# Reading a nanobody interface, substitution by substitution

The surface this nanobody covers on its target, a bacterial DUF4926 domain-containing protein, is part strand and part loop. The strands display leucine and valine side chains alongside hydroxyl groups and two glutamates, while the loops add a polar, arginine-bearing stretch, a leucine and a phenylalanine.

Target sequence: MTTNTIKLLDVVTLTTDLPEYNLSRGQVGTVVEVLGNGKAFEVEFSDRSGRTYESVGLTPNQIMVLHFEPIISEISPVMV

Starting nanobody: ELQLVESGGGLVQAGGSLTVSCAASGFTFDGLLAGWSRQAPGKERELVAYITGLGKTKYEDTVKGRFTISRDNAKNTLYLQMNSLKPEDTAMYYCARLGFGPGPGFYWGQGTQVTVSG

All structures and outcomes here are computed, and none has been measured in a laboratory. Numbering is sequential along each chain and follows no antibody scheme. Each step is compared with the parent, the best design so far.

## Step 1

Q: Binder F100, in CDR3, rests on target V11 and V28 and hydrogen-bonds through its backbone to target T30. Binder Y107 has no lasting contact. What does F100L+Y107V do?

A: Predicted binding is about the same, so the parent stays. Leucine keeps both valine contacts and reaches target F68, though the T30 bond goes and framework L47 leaves target L9. An aromatic ring seems optional here.

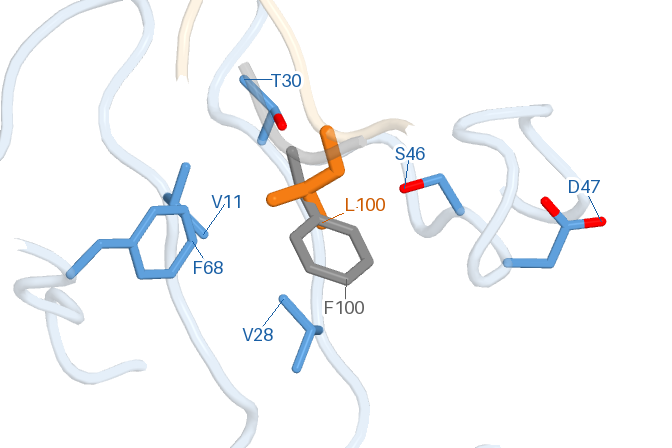
F100L beside target V11, V28, T30 and F68, with the old side chain gray, the new one orange and target residues blue. Dashes in these pictures mark polar contacts in a single prediction; the discussion ignores those that don't recur across predictions.

## Step 2

Q: Binder Y50, in CDR2, lies against target L8 and V32 and hydrogen-bonds to the latter's backbone. How does Y50N fare with a substitution at the uninvolved binder Y107, as Y50N+Y107R?

A: The pair is predicted to impair binding severely and is dropped. No reliable binding arrangement emerges. Asparagine probably cannot replace the ring's reach and hydrophobic surface, although the arginine may also contribute.

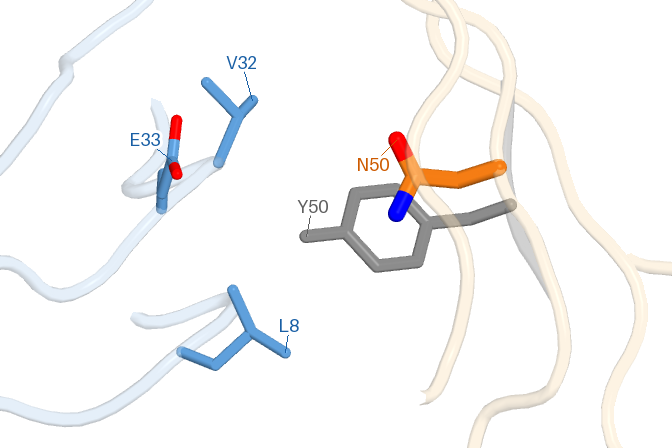
Y50N with target L8, V32 and E33.

## Step 3

Q: Binder G31 in CDR1 and G53 in CDR2 make backbone hydrogen bonds to target T52 and E44, respectively. What follows from G31Y+G53S+Y107V?

A: This is a far poorer predicted binder, with an uncertain placement on the target. A side chain at either glycine could crowd a close backbone approach, but this step cannot say which matters.

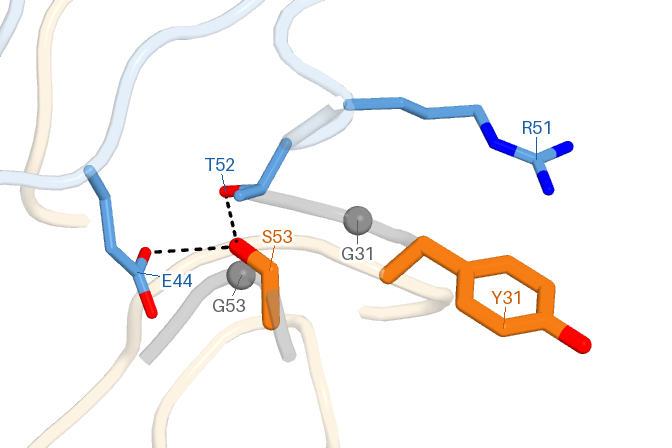
G53S and G31Y near target E44, R51 and T52.

## Step 4

Q: Binder L54 in CDR2 touches target T52. In CDR3, G99 grazes target L9, V11 and T30, and P102 meets target S49. What about L54H+G99V+P102W?

A: The set is computed to be neutral and is not kept. Histidine retains the T52 contact and adds a backbone bond to target E44, valine meets target G50, and tryptophan only brushes target F68. Gains and losses may cancel.

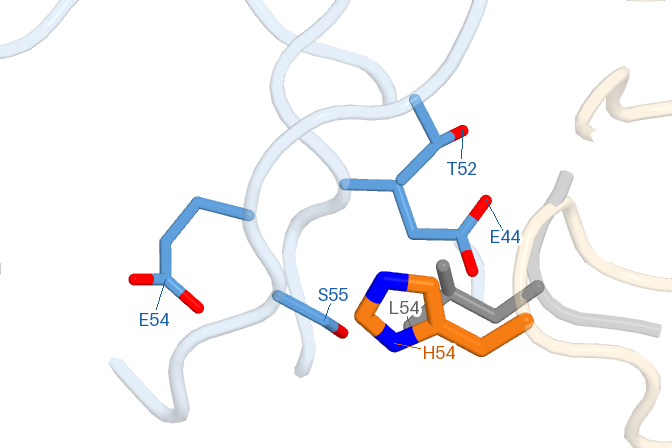
L54H among target E44, T52, E54 and S55.

## Step 5

Q: Binder L32 in CDR1 sits against target G50 and R51, while CDR3's P102 and F106 touch target S49 and L9, respectively. How does L32V+P102Y+F106Y compare?

A: It is predicted to improve binding and becomes the parent. Valine stays on target R51, neither tyrosine holds a contact, and binder L54 gains a backbone bond to target E44. That bond may help, but the contacts do not identify the responsible substitution.

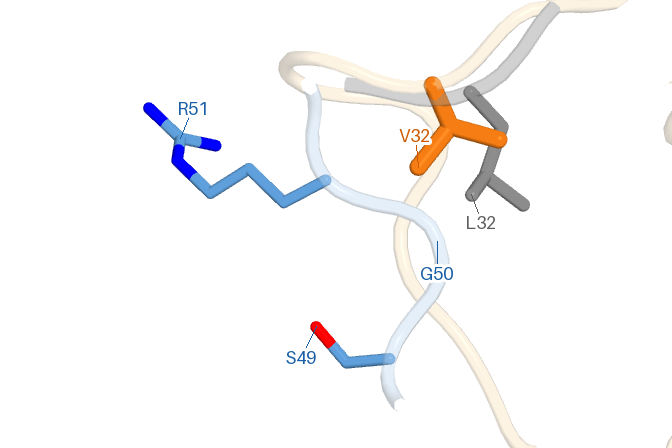
L32V alongside target S49, G50 and R51.

## Step 6

Q: In CDR3, L98 touches target L9, G101 skims target V11 and F68, and Y106 has no steady partner. What does L98M+G101E+Y106F bring?

A: Predicted binding hardly moves, and the parent stands. The nanobody shifts, placing methionine on target V11 and T30, phenylalanine on target L9, and the glutamate's backbone in hydrogen bonds with target R48. New contacts need not add up to a better design.

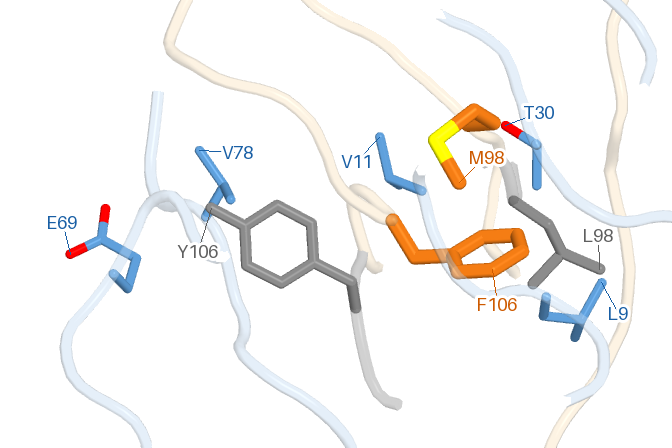
L98M and Y106F with target L9, V11 and T30.

## Step 7

Q: Binder G31, L54 and F100 bond through their backbones to target T52, E44 and T30, respectively, and the leucine also touches target T52 and S55. What happens with G31W+L54W+F100H?

A: The computed effect is negligible, so none is retained. Binder W31 lies on target R51, binder W54 spreads along target T52 to S55, and both keep their backbone bonds. Histidine touches target V11 and V28 and hydrogen-bonds to target S46. Binder D30 loses its bonds to target R51, possibly offsetting these additions.

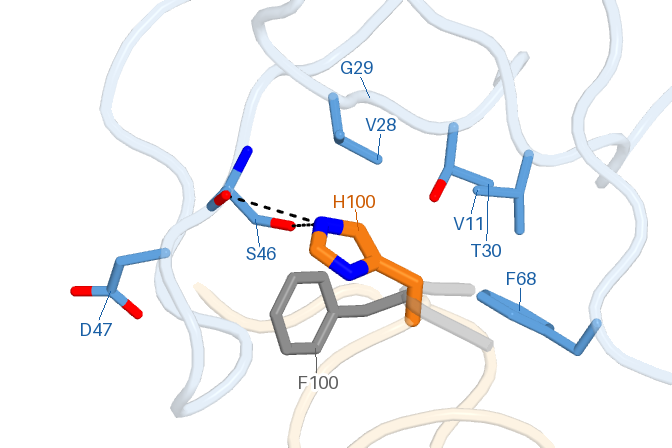
F100H near target V11, V28, G29 and S46.

## Step 8

Q: Binder D30 in CDR1 forms a salt bridge and a backbone bond with target R51, and binder G53 bonds to target E44. What is the effect of D30Q+G53N?

A: The pair is computed to be strongly unfavorable, leaving no dependable model of the complex. As in step 3, binder G53 is replaced, which suggests little room there, though the lost charge is another candidate.

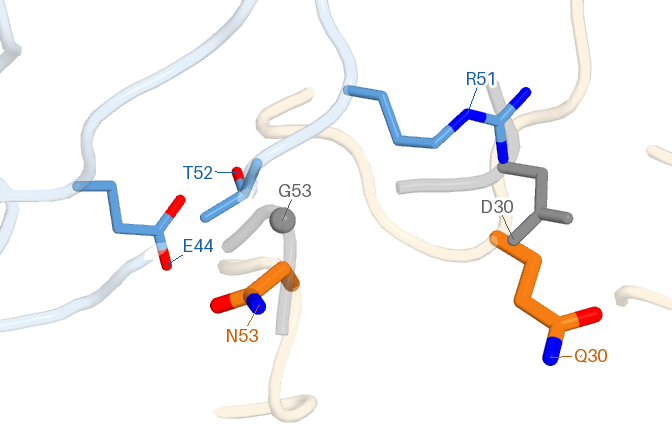
G53N and D30Q with target E44, R51 and T52.

## Step 9

Q: Binder G31 pairs backbone to backbone with target T52. What does G31V do alone?

A: It leaves predicted binding level, and glycine stays. Valine preserves the pairing and leans on target R51. Since tryptophan also fits here, G53S becomes the likelier cause of the loss in step 3.

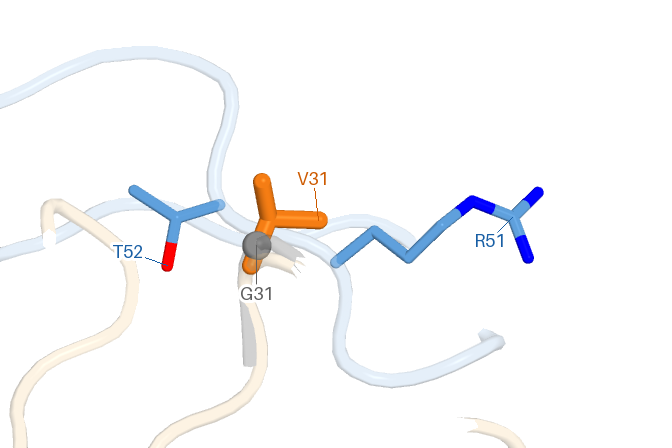
G31V next to target R51 and T52.

## Step 10

Q: Neither P104 nor Y107 in CDR3 has a persistent target contact. How does P104I+Y107F turn out?

A: The variant is a comparable predicted binder and is set aside. Neither new side chain engages the target, which probably explains the indifference.

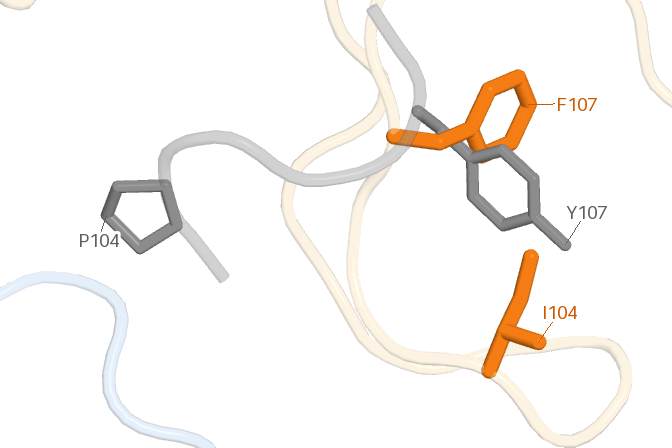
P104I and Y107F, with the old binder laid onto the new pose and no target residue close enough to draw.

## Step 11

Q: Binder D30 pairs its charge with target R51 and also bonds to it through the backbone. What comes of D30F?

A: The substitution is computed to be neutral, and the parent is unchanged. Phenylalanine only grazes target R51, so the salt bridge appears dispensable. That points toward G53N as the trouble in step 8.

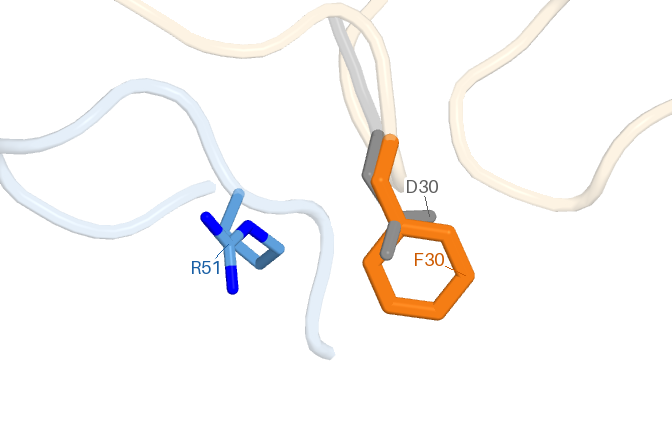
D30F beside target R51.

## Step 12

Q: Binder T52 in CDR2 touches target V32 and hydrogen-bonds to target E44, while binder P104 and Y107 lack steady partners. What about T52H+P104V+Y107W?

A: Predicted binding is similar, so nothing carries forward. Histidine contacts both target residues and bonds to the backbone of target V32, perhaps trading one polar link for another. Valine brushes target S49, and tryptophan stays unengaged.

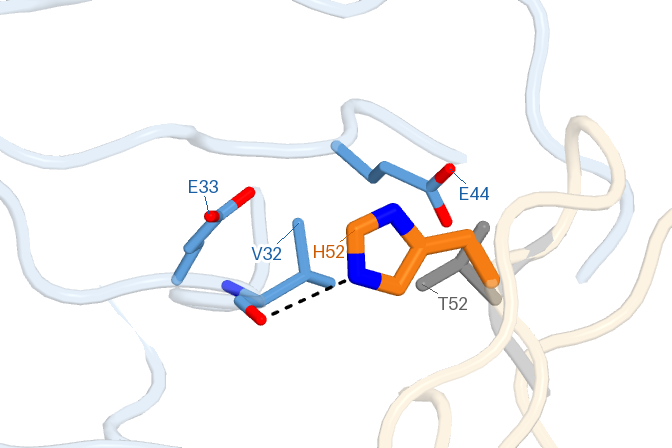
Binder T52H with target V32, E33 and E44.

## Step 13

Q: Binder L98 makes a hydrophobic contact with target L9. How does L98R fare?

A: This substitution is computed to be favorable and enters the parent. Arginine lies on target V11 and hydrogen-bonds to target T30. The nanobody repositions, bringing binder L33 and Y50 onto target L9 and binder F100 onto target S49. A long stem with a polar tip plausibly suits this mixed patch, where the methionine of step 6 makes no such bond.

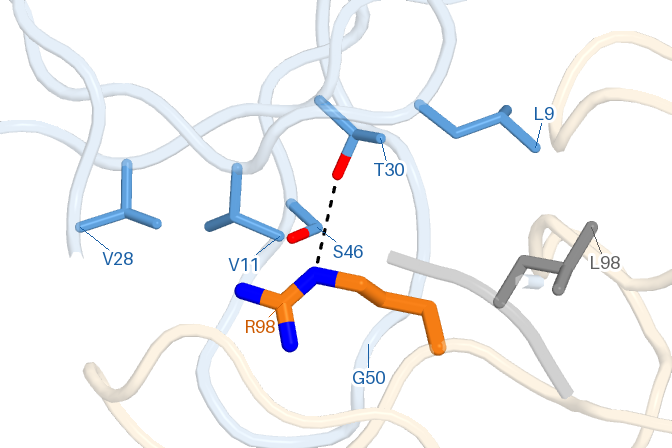
L98R among target L9, V11, V28 and T30.

## Step 14

Q: Binder G35 in CDR1 has no regular contact, and binder P104 now rests on target V11, L66, H67 and F68. What does G35F+P104V change?

A: It makes little difference to predicted binding and is not adopted. Phenylalanine reaches target L9 as binder Y50 leaves it, and valine keeps most of proline's partners. This looks like an even exchange.

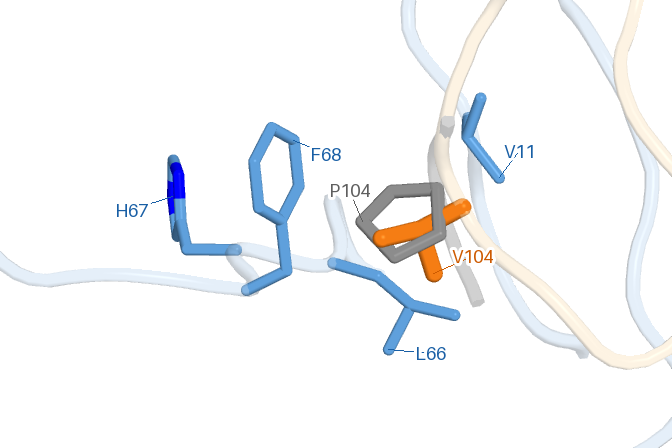
P104V with target V11, L66, H67 and F68.

## Step 15

Q: Binder G101 now pairs with the backbone of target R48. Binder Y106 touches target V11 and bonds to the backbone of target L9. What follows from G101D+Y106F?

A: The result is a better predicted binder and the new parent. Phenylalanine settles on target L9, aspartate only skims target R48, and binder K58 nestles against target E33, while several other contacts lapse. Hydrophobic cover for target L9 may help, but Y106F also appears in the neutral step 6, so the cause is unresolved.

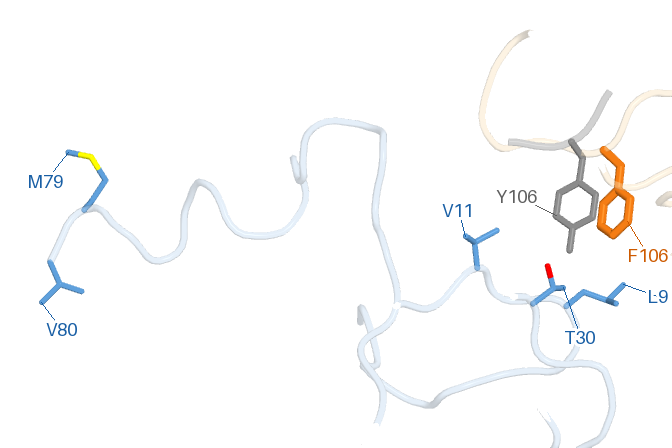
Y106F near target L9, V11 and T30.

## Step 16

Q: Binder L33 in CDR1 lightly touches target L9, T30, V32 and G50. Binder L54 lies on target E44, T52 and S55, and binder R98 on target T30. How does L33A+L54F+R98L compare?

A: It is predicted to impair binding greatly and is discarded. Alanine grazes target E44 and G50, phenylalanine lacks the backbone bond to target E44, and leucine returns to target L9. A gap left by alanine, the missing bond and the reversal of step 13 could all contribute.

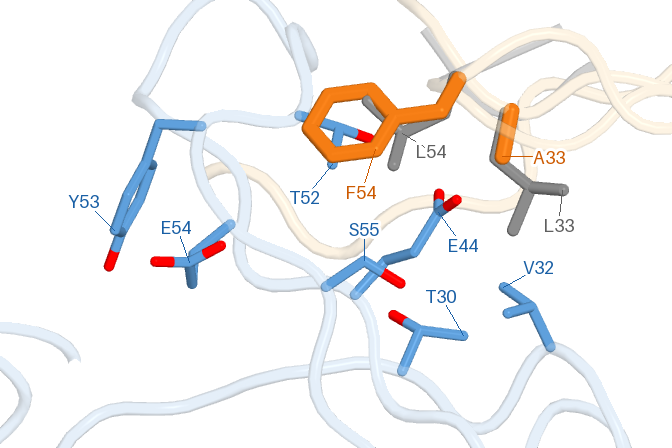
L54F and L33A with target T30, V32, E44, T52 and S55.

## Step 17

Q: Binder L33 has those same glancing contacts with target L9, T30, V32 and G50. What does L33N do by itself?

A: It gives a far poorer predicted binder that cannot be placed reliably. Leucine probably fills a largely nonpolar space where an amide is poorly accommodated. Light contact does not make a residue expendable.

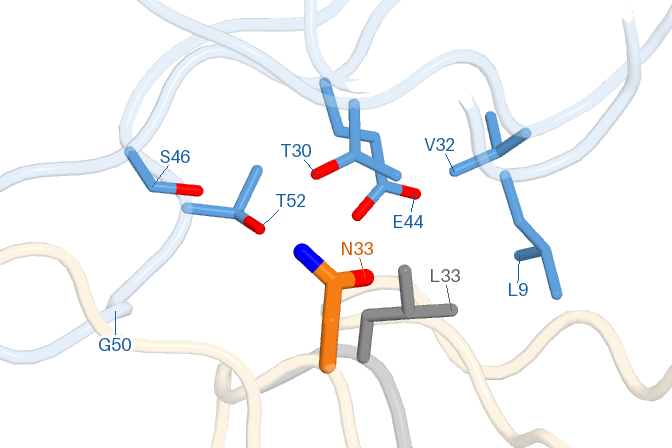
L33N among target L9, T30, V32 and G50.

## The resulting design

The best design is the one from step 15, a far better predicted binder than the start. It carries L32V+L98R+G101D+P102Y, with binder position 106 back at phenylalanine.

Final nanobody: ELQLVESGGGLVQAGGSLTVSCAASGFTFDGVLAGWSRQAPGKERELVAYITGLGKTKYEDTVKGRFTISRDNAKNTLYLQMNSLKPEDTAMYYCARRGFDYGPGFYWGQGTQVTVSG

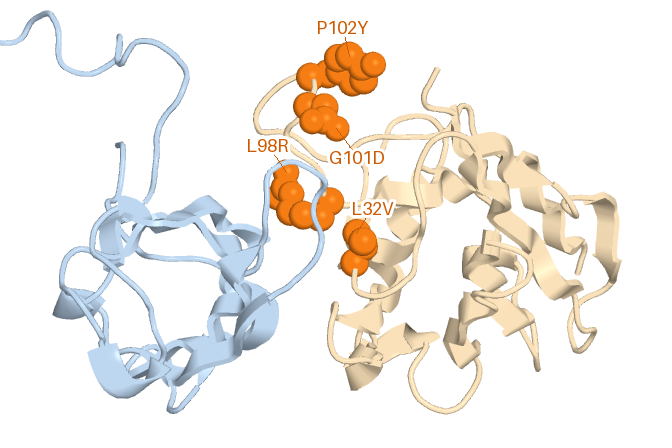
The whole final complex, with the target pale blue, the binder pale orange and side chains that differ from the start as orange spheres.

## What this target wants

The predictions favor a CDR2 that combines packing with hydrogen bonds. Binder Y50 covers target L8 and bonds to the backbone of target V32. The hydroxyl of binder T52 and the backbones of binder G53 and L54 converge on target E44, while binder K58 supplies a positive charge for target E33.

In CDR1, they favor leucine at 33 and a backbone pairing between position 31 and target T52, which survives different side chains. In CDR3, they favor arginine at 98 against target T30, the only gain traced to a single substitution. Hydrophobic binder F106 and P104 cover target L9 and F68, and binder R97 bonds to the backbone of target S49.

Binder positions 30, 31, 100, 104 and 107 accept varied residues with little predicted effect. The clearest thing to avoid is asparagine at binder 33. Shrinking that leucine, replacing binder Y50 with a small polar residue and giving binder G53 a side chain also look unfavorable in the predictions, although each is seen only alongside other substitutions.